Biochemist: The target is the AbiEi antitoxin from Rothia, a transcriptional regulator of a type IV toxin-antitoxin system: MTQLETLHRKLLTCQELLARYASRHQFDTAIARGVYRRVARGIYMHRHDWSQLTREEAYLARVLALASSYQGIIFSHSTAAILHGLPFEKLPERVHVYSYHRTRAKDYTVHHGELHLPTETTVLSPGLRITSLERTLNDLSAADSPRTHRVRF

The starting binder is a nanobody: QVQLQESGGGLVQAGGSLRLSCAASGSLSGYVQVGWYRQAPGKEREQVAGILKLGILEYADSVKGRFTISRDNDTVYLQMNSLKPEDTAVYYCAALRLSRSNRYKLYGYWGQGTQVTVSS

Predicted structure:
């Protein structure tokens, strides 16, 4: 079982949690008491499980939570690089995504542009869509050197 | 600078199984991806399966559910079940790493390949 699959099992939807309580009020009370941490819109993790996460695991949990919270999300740039296992000196502050719709979101950084589907994306277990390795490297290269630049594989 | 050596290819009837092995002459720990590619005559080389550095697995749609990639230290395996004639190809082990001089450039290190032939 991969690290991502282990983390994914610890994430609970609002619907899953509500099914465990007799009423919305009891659920809201549990949230107010800090039994669960909200990881993304409608996605929670038990406080104990969250407290056991390393900094990297918490970042990956946020990535997984966003994927569950928003349909059709595609992770990109430094987020995709981390998921591909490319070396990084430090974790980025925010999760990076591509979106076709302009949205202002507090949970992630939105990049706009055109992806050639399906060739410029890949799907990782447990169902994360990210930019392909080649596209990810090209996106990162372009961000560092915006003049005419192209990475060949 | 790793050298890769594939083994385990051969002739098998449709529905059969084979297990390919890829022995590395050095550590694979510095590589961002290791995996298997294949090339049938007259076709472009295609990815069959890969292991990303976080242990995340990738599979081509044509082999999902039939092939399993795994790794034990510096040996990479491909278990191939329910083989079909269209799986006939030369299978290459590959390890990909980033260039030291340009961290956005990938280098691929390839084995010599092993022939897999699936008869109908």
């Amino acid at each position: 079982m991969t690290q991502l699959e282990t983390l994914h099992r610890k994430l609970l939807t609002c619907q899953e949690l509500l099914a465990r309580y007799a009423s919305r009020h009891q659920f809201d009370t549990a949230i107010a008491r800090g039994v669960y941490r909200r990881v993304a819109r409608g996605i929670y993790m038990h406080r104990h499980d969250w407290s056991q996460l390393t900094r990297e695991e918490a970042y990956l949990a946020r990535v997984l939570a966003l994927a569950s919270s928003y349909q059709g999300i595609i992770f990109s740039h430094s987020t995709a690089a981390i998921l591909h296992g490319l070396p990084f000196e430090k974790l980025p502050e925010r999760v990076h995504v591509y979106s076709y719709h302009r949205t202002r979101a507090k949970d992630y950084t939105v990049h706009h542009g055109e992806l050639h589907l399906p060739t410029e994306t890949t799907v990782l277990s447990p169902g994360l869509r990210i930019t392909s390795l080649e596209r990810t490297l090209n996106d990162l290269s372009a961000a560092d050197s915006p003049r005419t630049h192209r990475v060949r594989f | 600078q790793v050298q890769l050596q594939e083994s385990g290819g051969g002739l098998v009837q449709a529905g059969g199984s084979l297990r390919l092995s890829c022995a590395a002459s050095g550590s694979l720990s510095g590589y961002v991806q290791v995996g298997w590619y294949r090339q049938a005559p007259g076709k472009e080389r295609e990815q069959v399966a890969g292991i990303l550095k976080l242990g995340i697995l990738e599979y081509a749609d044509s082999v999902k559910g039939r092939f399993t990639i795994s790794r034990d230290n510096d040996t990479v395996y491909l278990q191939m079940n329910s083989l079909k004639p269209e799986d006939t190809a030369v299978y290459y082990c590959a390890a990909l790493r980033l260039s030291r001089s340009n961290r956005y450039k990938l280098y691929g290190y390839w084995g010599q390949g092993t022939q897999v032939t699936v008869s109908s």

Where is the site?

Structural biologist: Numbering each chain sequentially, without an antibody scheme, it includes target Leu83 to Pro87, a strand from Thr121 to Leu124, nearby Arg129, and the helical residues Leu133, Leu137, Leu140 and Asp144. All structures and binding changes here are computed rather than measured. The starting nanobody has no reliable placement on the target.

Biochemist: Each step builds on the incumbent, the best design so far. Does G55E with Y104D tend to improve or spoil binding?

Structural biologist: It tends to spoil predicted binding. These edits add acids to CDR2 and CDR3, but neither design docks convincingly, so contacts cannot explain the loss.

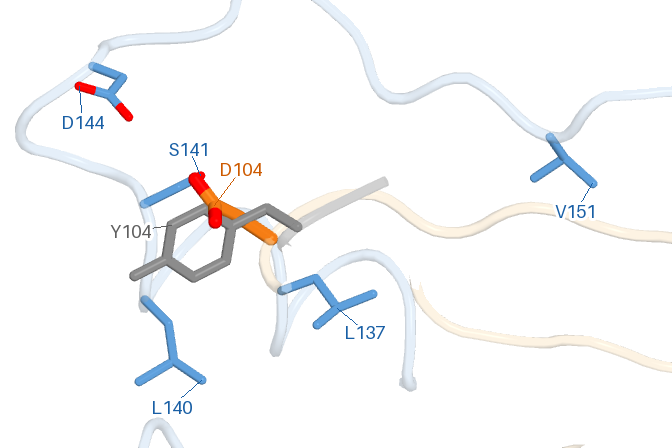
Y104D, with the old side chain gray, the new one orange, and target residues including Leu140, Ser141 and Asp144 blue. Throughout, dashed lines are the polar contacts of just the one model drawn; the text follows the consensus of the predictions, so the two can differ.

Biochemist: Give me a call on L106V: keep, cut, or indifferent?

Structural biologist: Cut; modelled binding worsens. This CDR3 side chain gets shorter, and the nanobody's placement remains uncertain.

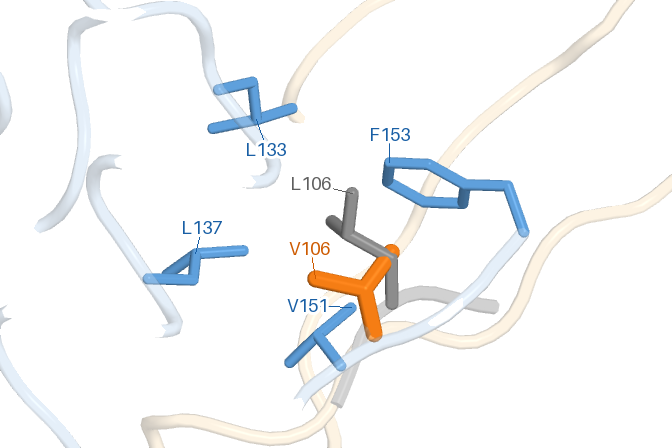
L106V with target Leu133, Leu137, Val151 and Phe153.

Biochemist: Does V32A with R103E reduce binding?

Structural biologist: Yes, it is predicted to. CDR1 loses bulk and a CDR3 charge reverses, with no dependable interface to show which matters.

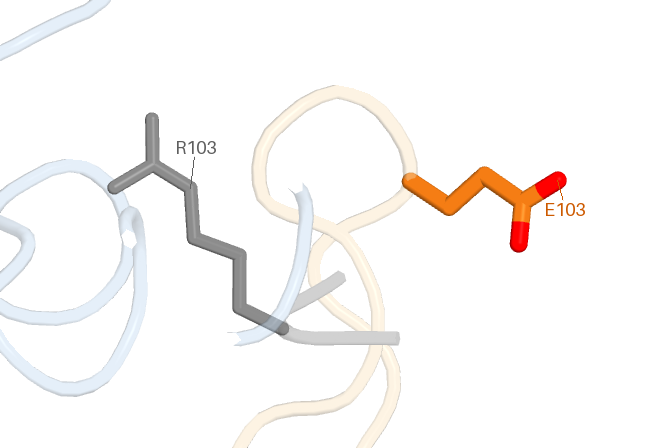
R103E, with the old binder laid onto the new pose and no target residue near enough to draw.

Biochemist: Does L98P strengthen the binder's hold?

Structural biologist: No, computed binding gets weaker. Proline restricts the CDR3 backbone, but there are no trustworthy contacts to interpret.

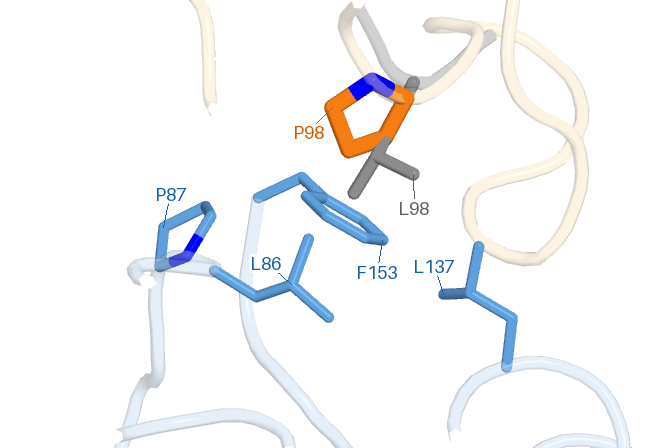
L98P with target Leu86, Pro87, Leu137 and Phe153.

Biochemist: Do R103H, Y104K and L106H together improve or spoil binding?

Structural biologist: They spoil it in the prediction. Two hydrophobic CDR3 positions turn polar and the docking stays unresolved, so no single edit can be blamed.

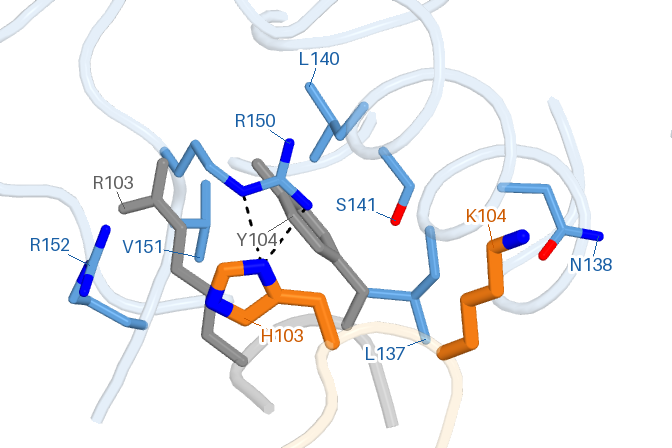
Y104K and R103H with target residues including Leu137, Leu140 and Arg152.

Biochemist: Keep or cut L98F?

Structural biologist: Cut; predicted binding worsens. An aromatic ring here brings no credible pose either, and the starting design is still the incumbent.

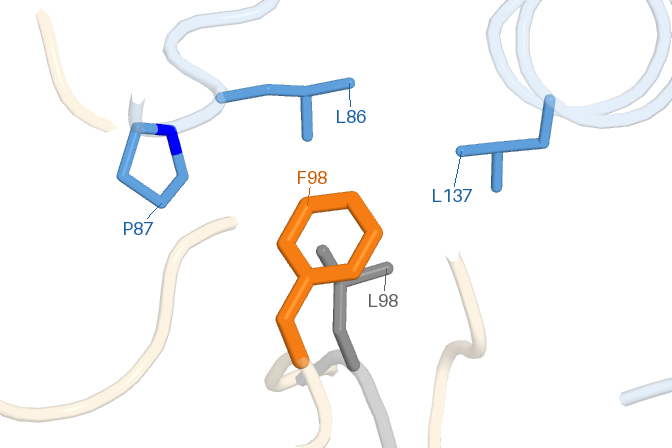
L98F with target Leu86, Pro87 and Leu137.

Biochemist: Does V32I reduce binding?

Structural biologist: No, it increases predicted binding and gives a new incumbent. The nanobody now has a defined pose, with Ile32 in CDR1 against target Leu86 and Leu133. Isoleucine keeps valine's branching and adds a carbon, which plausibly lets it reach this hydrophobic patch.

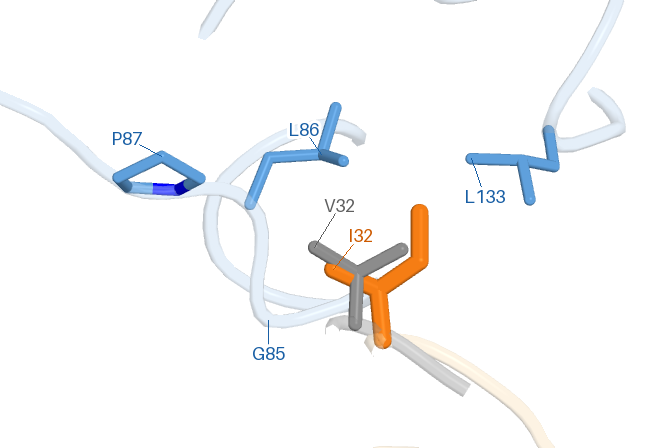
V32I with target Gly85, Leu86, Pro87 and Leu133.

Biochemist: Does L98M with G108W strengthen the hold?

Structural biologist: No, modelled binding weakens, so both go. In the incumbent, Leu98 rests on target Leu86, Pro87 and Leu137, while binder Gly108, also in CDR3, makes no consistent contact. With flexible methionine and bulky tryptophan, the pose becomes uncertain. Either could be responsible.

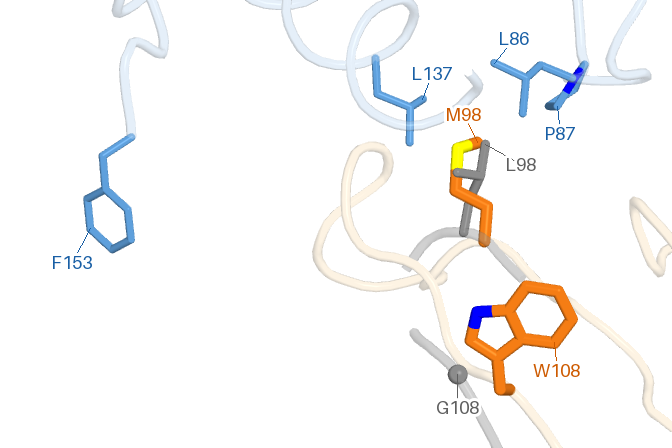
L98M and G108W with target Leu86, Pro87, Leu137 and Phe153.

Biochemist: Does E58L with S99P tend to help or spoil binding?

Structural biologist: It tends to spoil predicted binding, and the incumbent stays. Glu58 in CDR2 hydrogen-bonds to target Thr122 and lies against Leu124; leucine makes nonpolar contact with both. Binder position 99 has no steady partner either way. Binder Gln33 gains a hydrogen bond to target His84, but binder Ile32 loses target Leu86 and Leu133, and binder Leu98 loses target Leu137. Those losses may outweigh the gain.

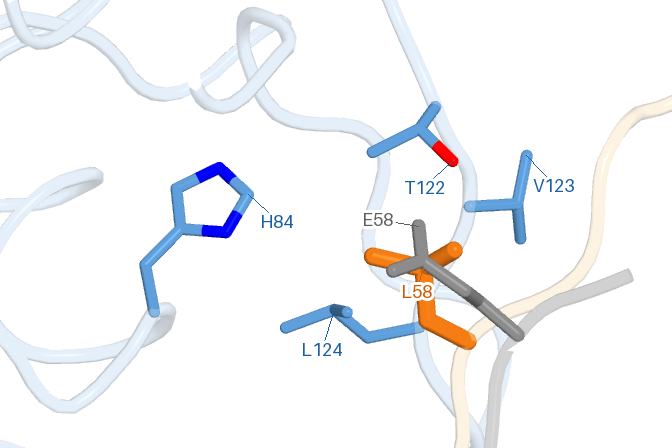
E58L with target His84, Thr122, Val123 and Leu124.

Biochemist: What is your call on Y104A?

Structural biologist: Cut; computed binding is far worse. Binder Tyr104 lies along target Leu140, Ser141 and Asp144, hydrogen-bonding to the aspartate. Alanine has neither ring nor hydroxyl, and the defined pose disappears, suggesting that the tyrosine is an anchor.

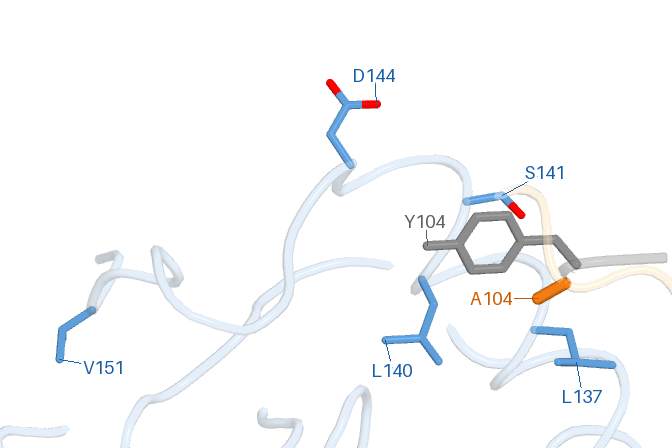
Y104A with target residues including Leu140, Ser141 and Asp144.

Biochemist: Does G108L reduce binding?

Structural biologist: Yes, predicted binding falls sharply, so glycine stays. Binder Gly108 has no regular target contact, yet leucine leaves the docking unreliable. Since the step with tryptophan here also loses, the loop may need glycine's small size or backbone freedom.

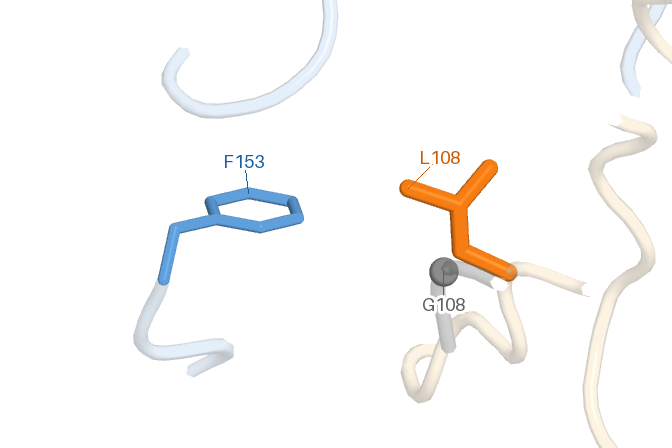
G108L with target Phe153.

Biochemist: Does Y59I strengthen the hold?

Structural biologist: Yes, it strengthens modelled binding and joins the incumbent. Tyr59 in CDR2 has no steady partner, and isoleucine only grazes target Val123. Elsewhere, binder Asp61 gains a salt bridge to target Arg129, while binder Lys53 leaves target Gly85. The benefit may be indirect, through a shift that pairs those charges.

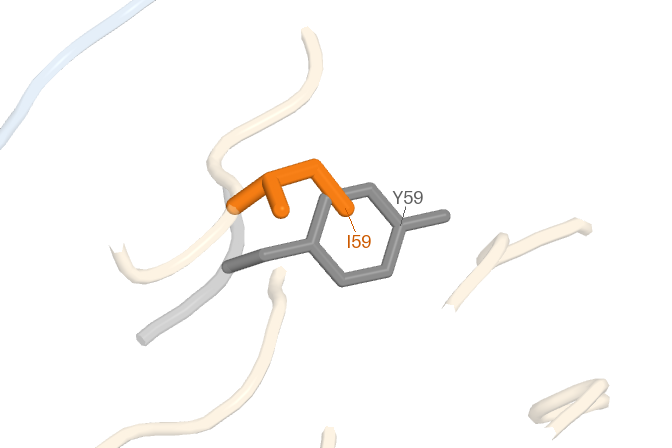
Y59I, with no target residue close enough to draw.

Biochemist: Do L57R, I59T and L106W improve or spoil binding?

Structural biologist: They spoil predicted binding badly, and all are dropped. Binder Leu57 skims target Val123 to Ser125, binder Ile59 brushes the same valine, and binder Leu106 nestles against target Leu133 and Leu137. After the edits, no reliable pose remains. Tryptophan might crowd those leucines, or the polar replacements might disturb CDR2; this step cannot separate them.

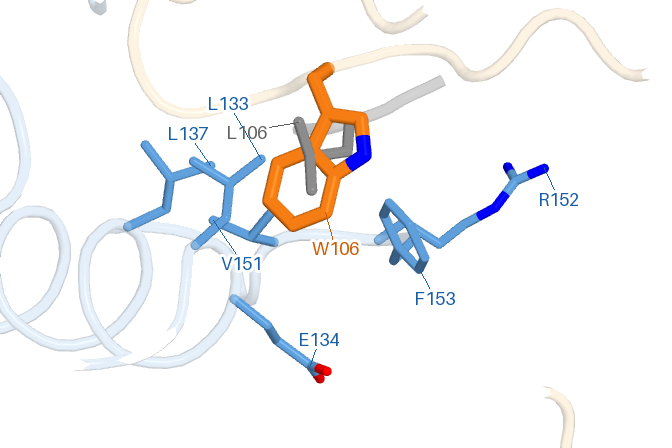
L106W with target residues including Leu133, Glu134 and Leu137.

Biochemist: And L98P on this incumbent: keep, cut, or indifferent?

Structural biologist: Cut; modelled binding worsens greatly. Binder Leu98 spans target Leu86, Pro87 and Leu137, and with proline the placement becomes uncertain. In this background, the interface apparently cannot absorb the shorter reach or stiffer backbone.

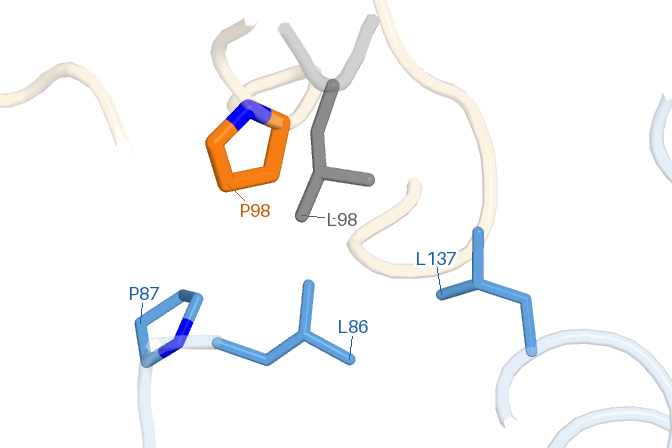
L98P with target Leu86, Pro87 and Leu137.

Biochemist: Does L98P combined with E58L reduce binding?

Structural biologist: No, it increases predicted binding, and both edits are kept. Binder Pro98 retains only target Pro87. Binder Leu58 gives up glutamate's hydrogen bond but still sits against target Thr122 and Leu124. Binder Gln33 gains hydrogen bonds to target His84, including its backbone. Binder Ile32 gains target Gly85 and loses Leu133, while binder Leu52 loses target Leu124.

Only E58L distinguishes this design from the previous step's, so it rescues the proline variant, perhaps by seating the nanobody against target His84. Yet E58L loses when paired with S99P, so its value seems to depend on context.

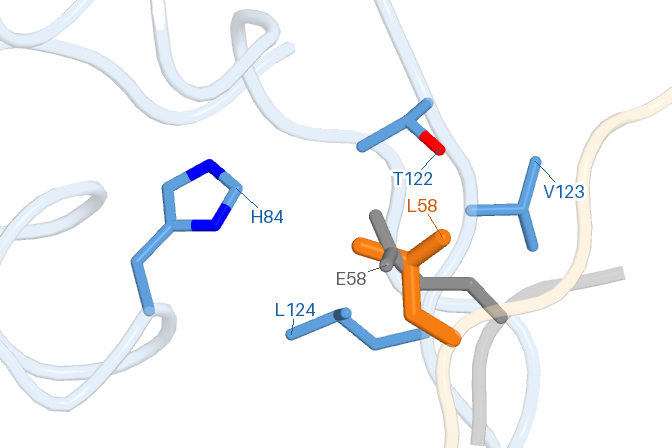
E58L with target His84, Thr122, Val123 and Leu124.

Biochemist: Do K53Y and L54Y strengthen the hold?

Structural biologist: No, computed binding gets weaker, and neither is kept. Binder position 53 meets target Gly85 either way. Binder Tyr54 keeps leucine's contact with target Gln3, adds Glu56 and Leu60, and hydrogen-bonds to that glutamate. Binder Glu44 also gains a salt bridge to target Arg152, and binder Arg103 reaches target Phe88. These added contacts do not explain the decline.

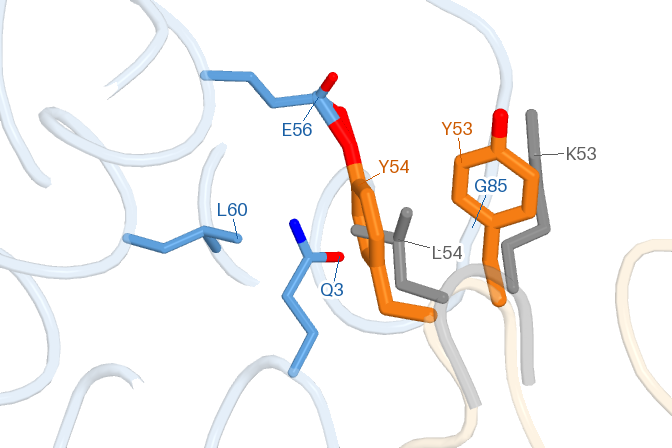
L54Y and K53Y with target Gln3, Glu56, Leu60 and Gly85.

Biochemist: Do L54A, I56G and L106V tend to improve or spoil binding?

Structural biologist: They improve predicted binding greatly, and all enter the incumbent. Binder Leu54 leans on target Gln3, whereas alanine just brushes Thr2. Binder Ile56 presses on target Leu4 and Leu124, whereas glycine lightly meets Thr2, Leu124 and Ser125. Binder Val106 keeps leucine's partners, target Leu133 and Leu137. Binder Leu52 regains target Leu124, and binder Leu58 loses target Thr122.

Less bulk may let CDR2 settle along the target strand. No edit is isolated here, though, and L106V alone is unfavorable in the starting design.

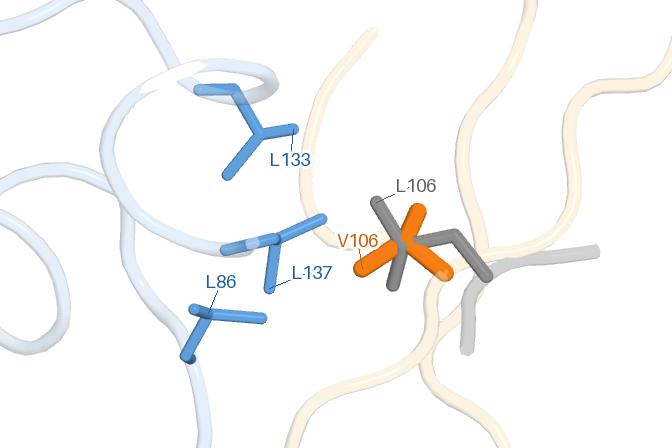
L106V with target Leu86, Leu133 and Leu137.

Biochemist: Give me a call on L58F, I59F and R103L.

Structural biologist: Cut; predicted binding is far worse. Binder Phe58 keeps leucine's contacts with target His84 and Leu124 and adds Thr122 and Ile130. Binder Leu103 lies against target Pro87 and Glu89, where arginine only grazes the glutamate. But the incumbent's Ile59 backbone hydrogen-bonds to target Thr122 and Val123, and phenylalanine retains only the latter bond. Binder Leu52 also loses target Leu124. The rings may disturb the fit along the strand, though the effect of R103L cannot be separated.

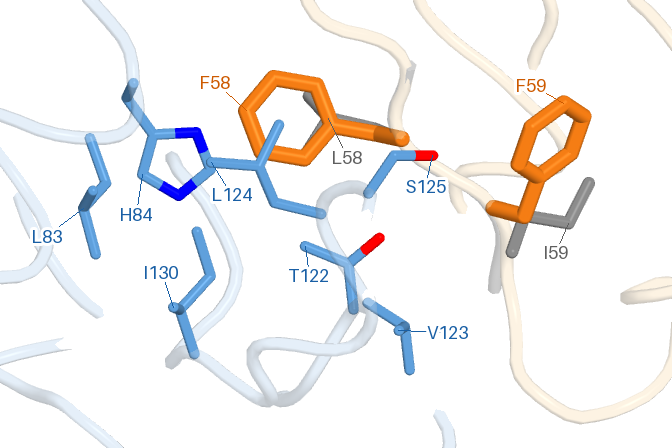
L58F and I59F with target residues including His84, Thr122, Val123, Leu124 and Ile130.

Biochemist: Which design is best overall?

Structural biologist: The one carrying V32I, L54A, I56G, E58L, Y59I, L98P and L106V. It has a confidently modelled interface and far better predicted binding than the start: QVQLQESGGGLVQAGGSLRLSCAASGSLSGYIQVGWYRQAPGKEREQVAGILKAGGLLIADSVKGRFTISRDNDTVYLQMNSLKPEDTAVYYCAALRPSRSNRYKVYGYWGQGTQVTVSS

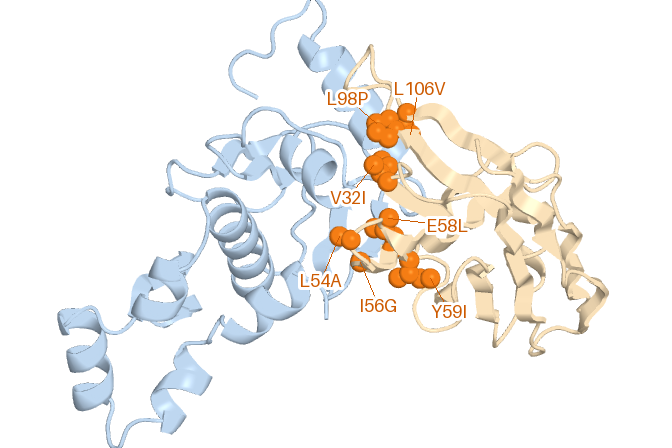
The whole final complex, with the target pale blue, the binder pale orange, and side chains that differ from the start as orange spheres.

Biochemist: What does this target want from a binder?

Structural biologist: The predictions favor modest hydrophobic side chains on its leucine-rich surface: binder Ile32 on target Gly85 and Leu86, binder Leu52 and Leu58 on target His84 and Leu124, and binder Val106 on target Leu133 and Leu137. They favor keeping the aromatic Tyr104 of the binder against target Leu140 and Asp144. Binder Pro98 meets target Pro87, but is favored only alongside E58L.

Polar contacts complete the modelled interface. The backbones of binder Leu57 and Ile59 pair with target Ser125 and Val123, binder Gln33 hydrogen-bonds to target His84, and binder Asp61 offers a negative charge to target Arg129.

On the binder, the predictions also favor small residues at 54 and 56, judged together with Val106, and glycine at 108. They argue against replacing Tyr104 and, less certainly because the edits come in groups, against large aromatics at 53, 54, 58, 59 and 106, even where these add contacts.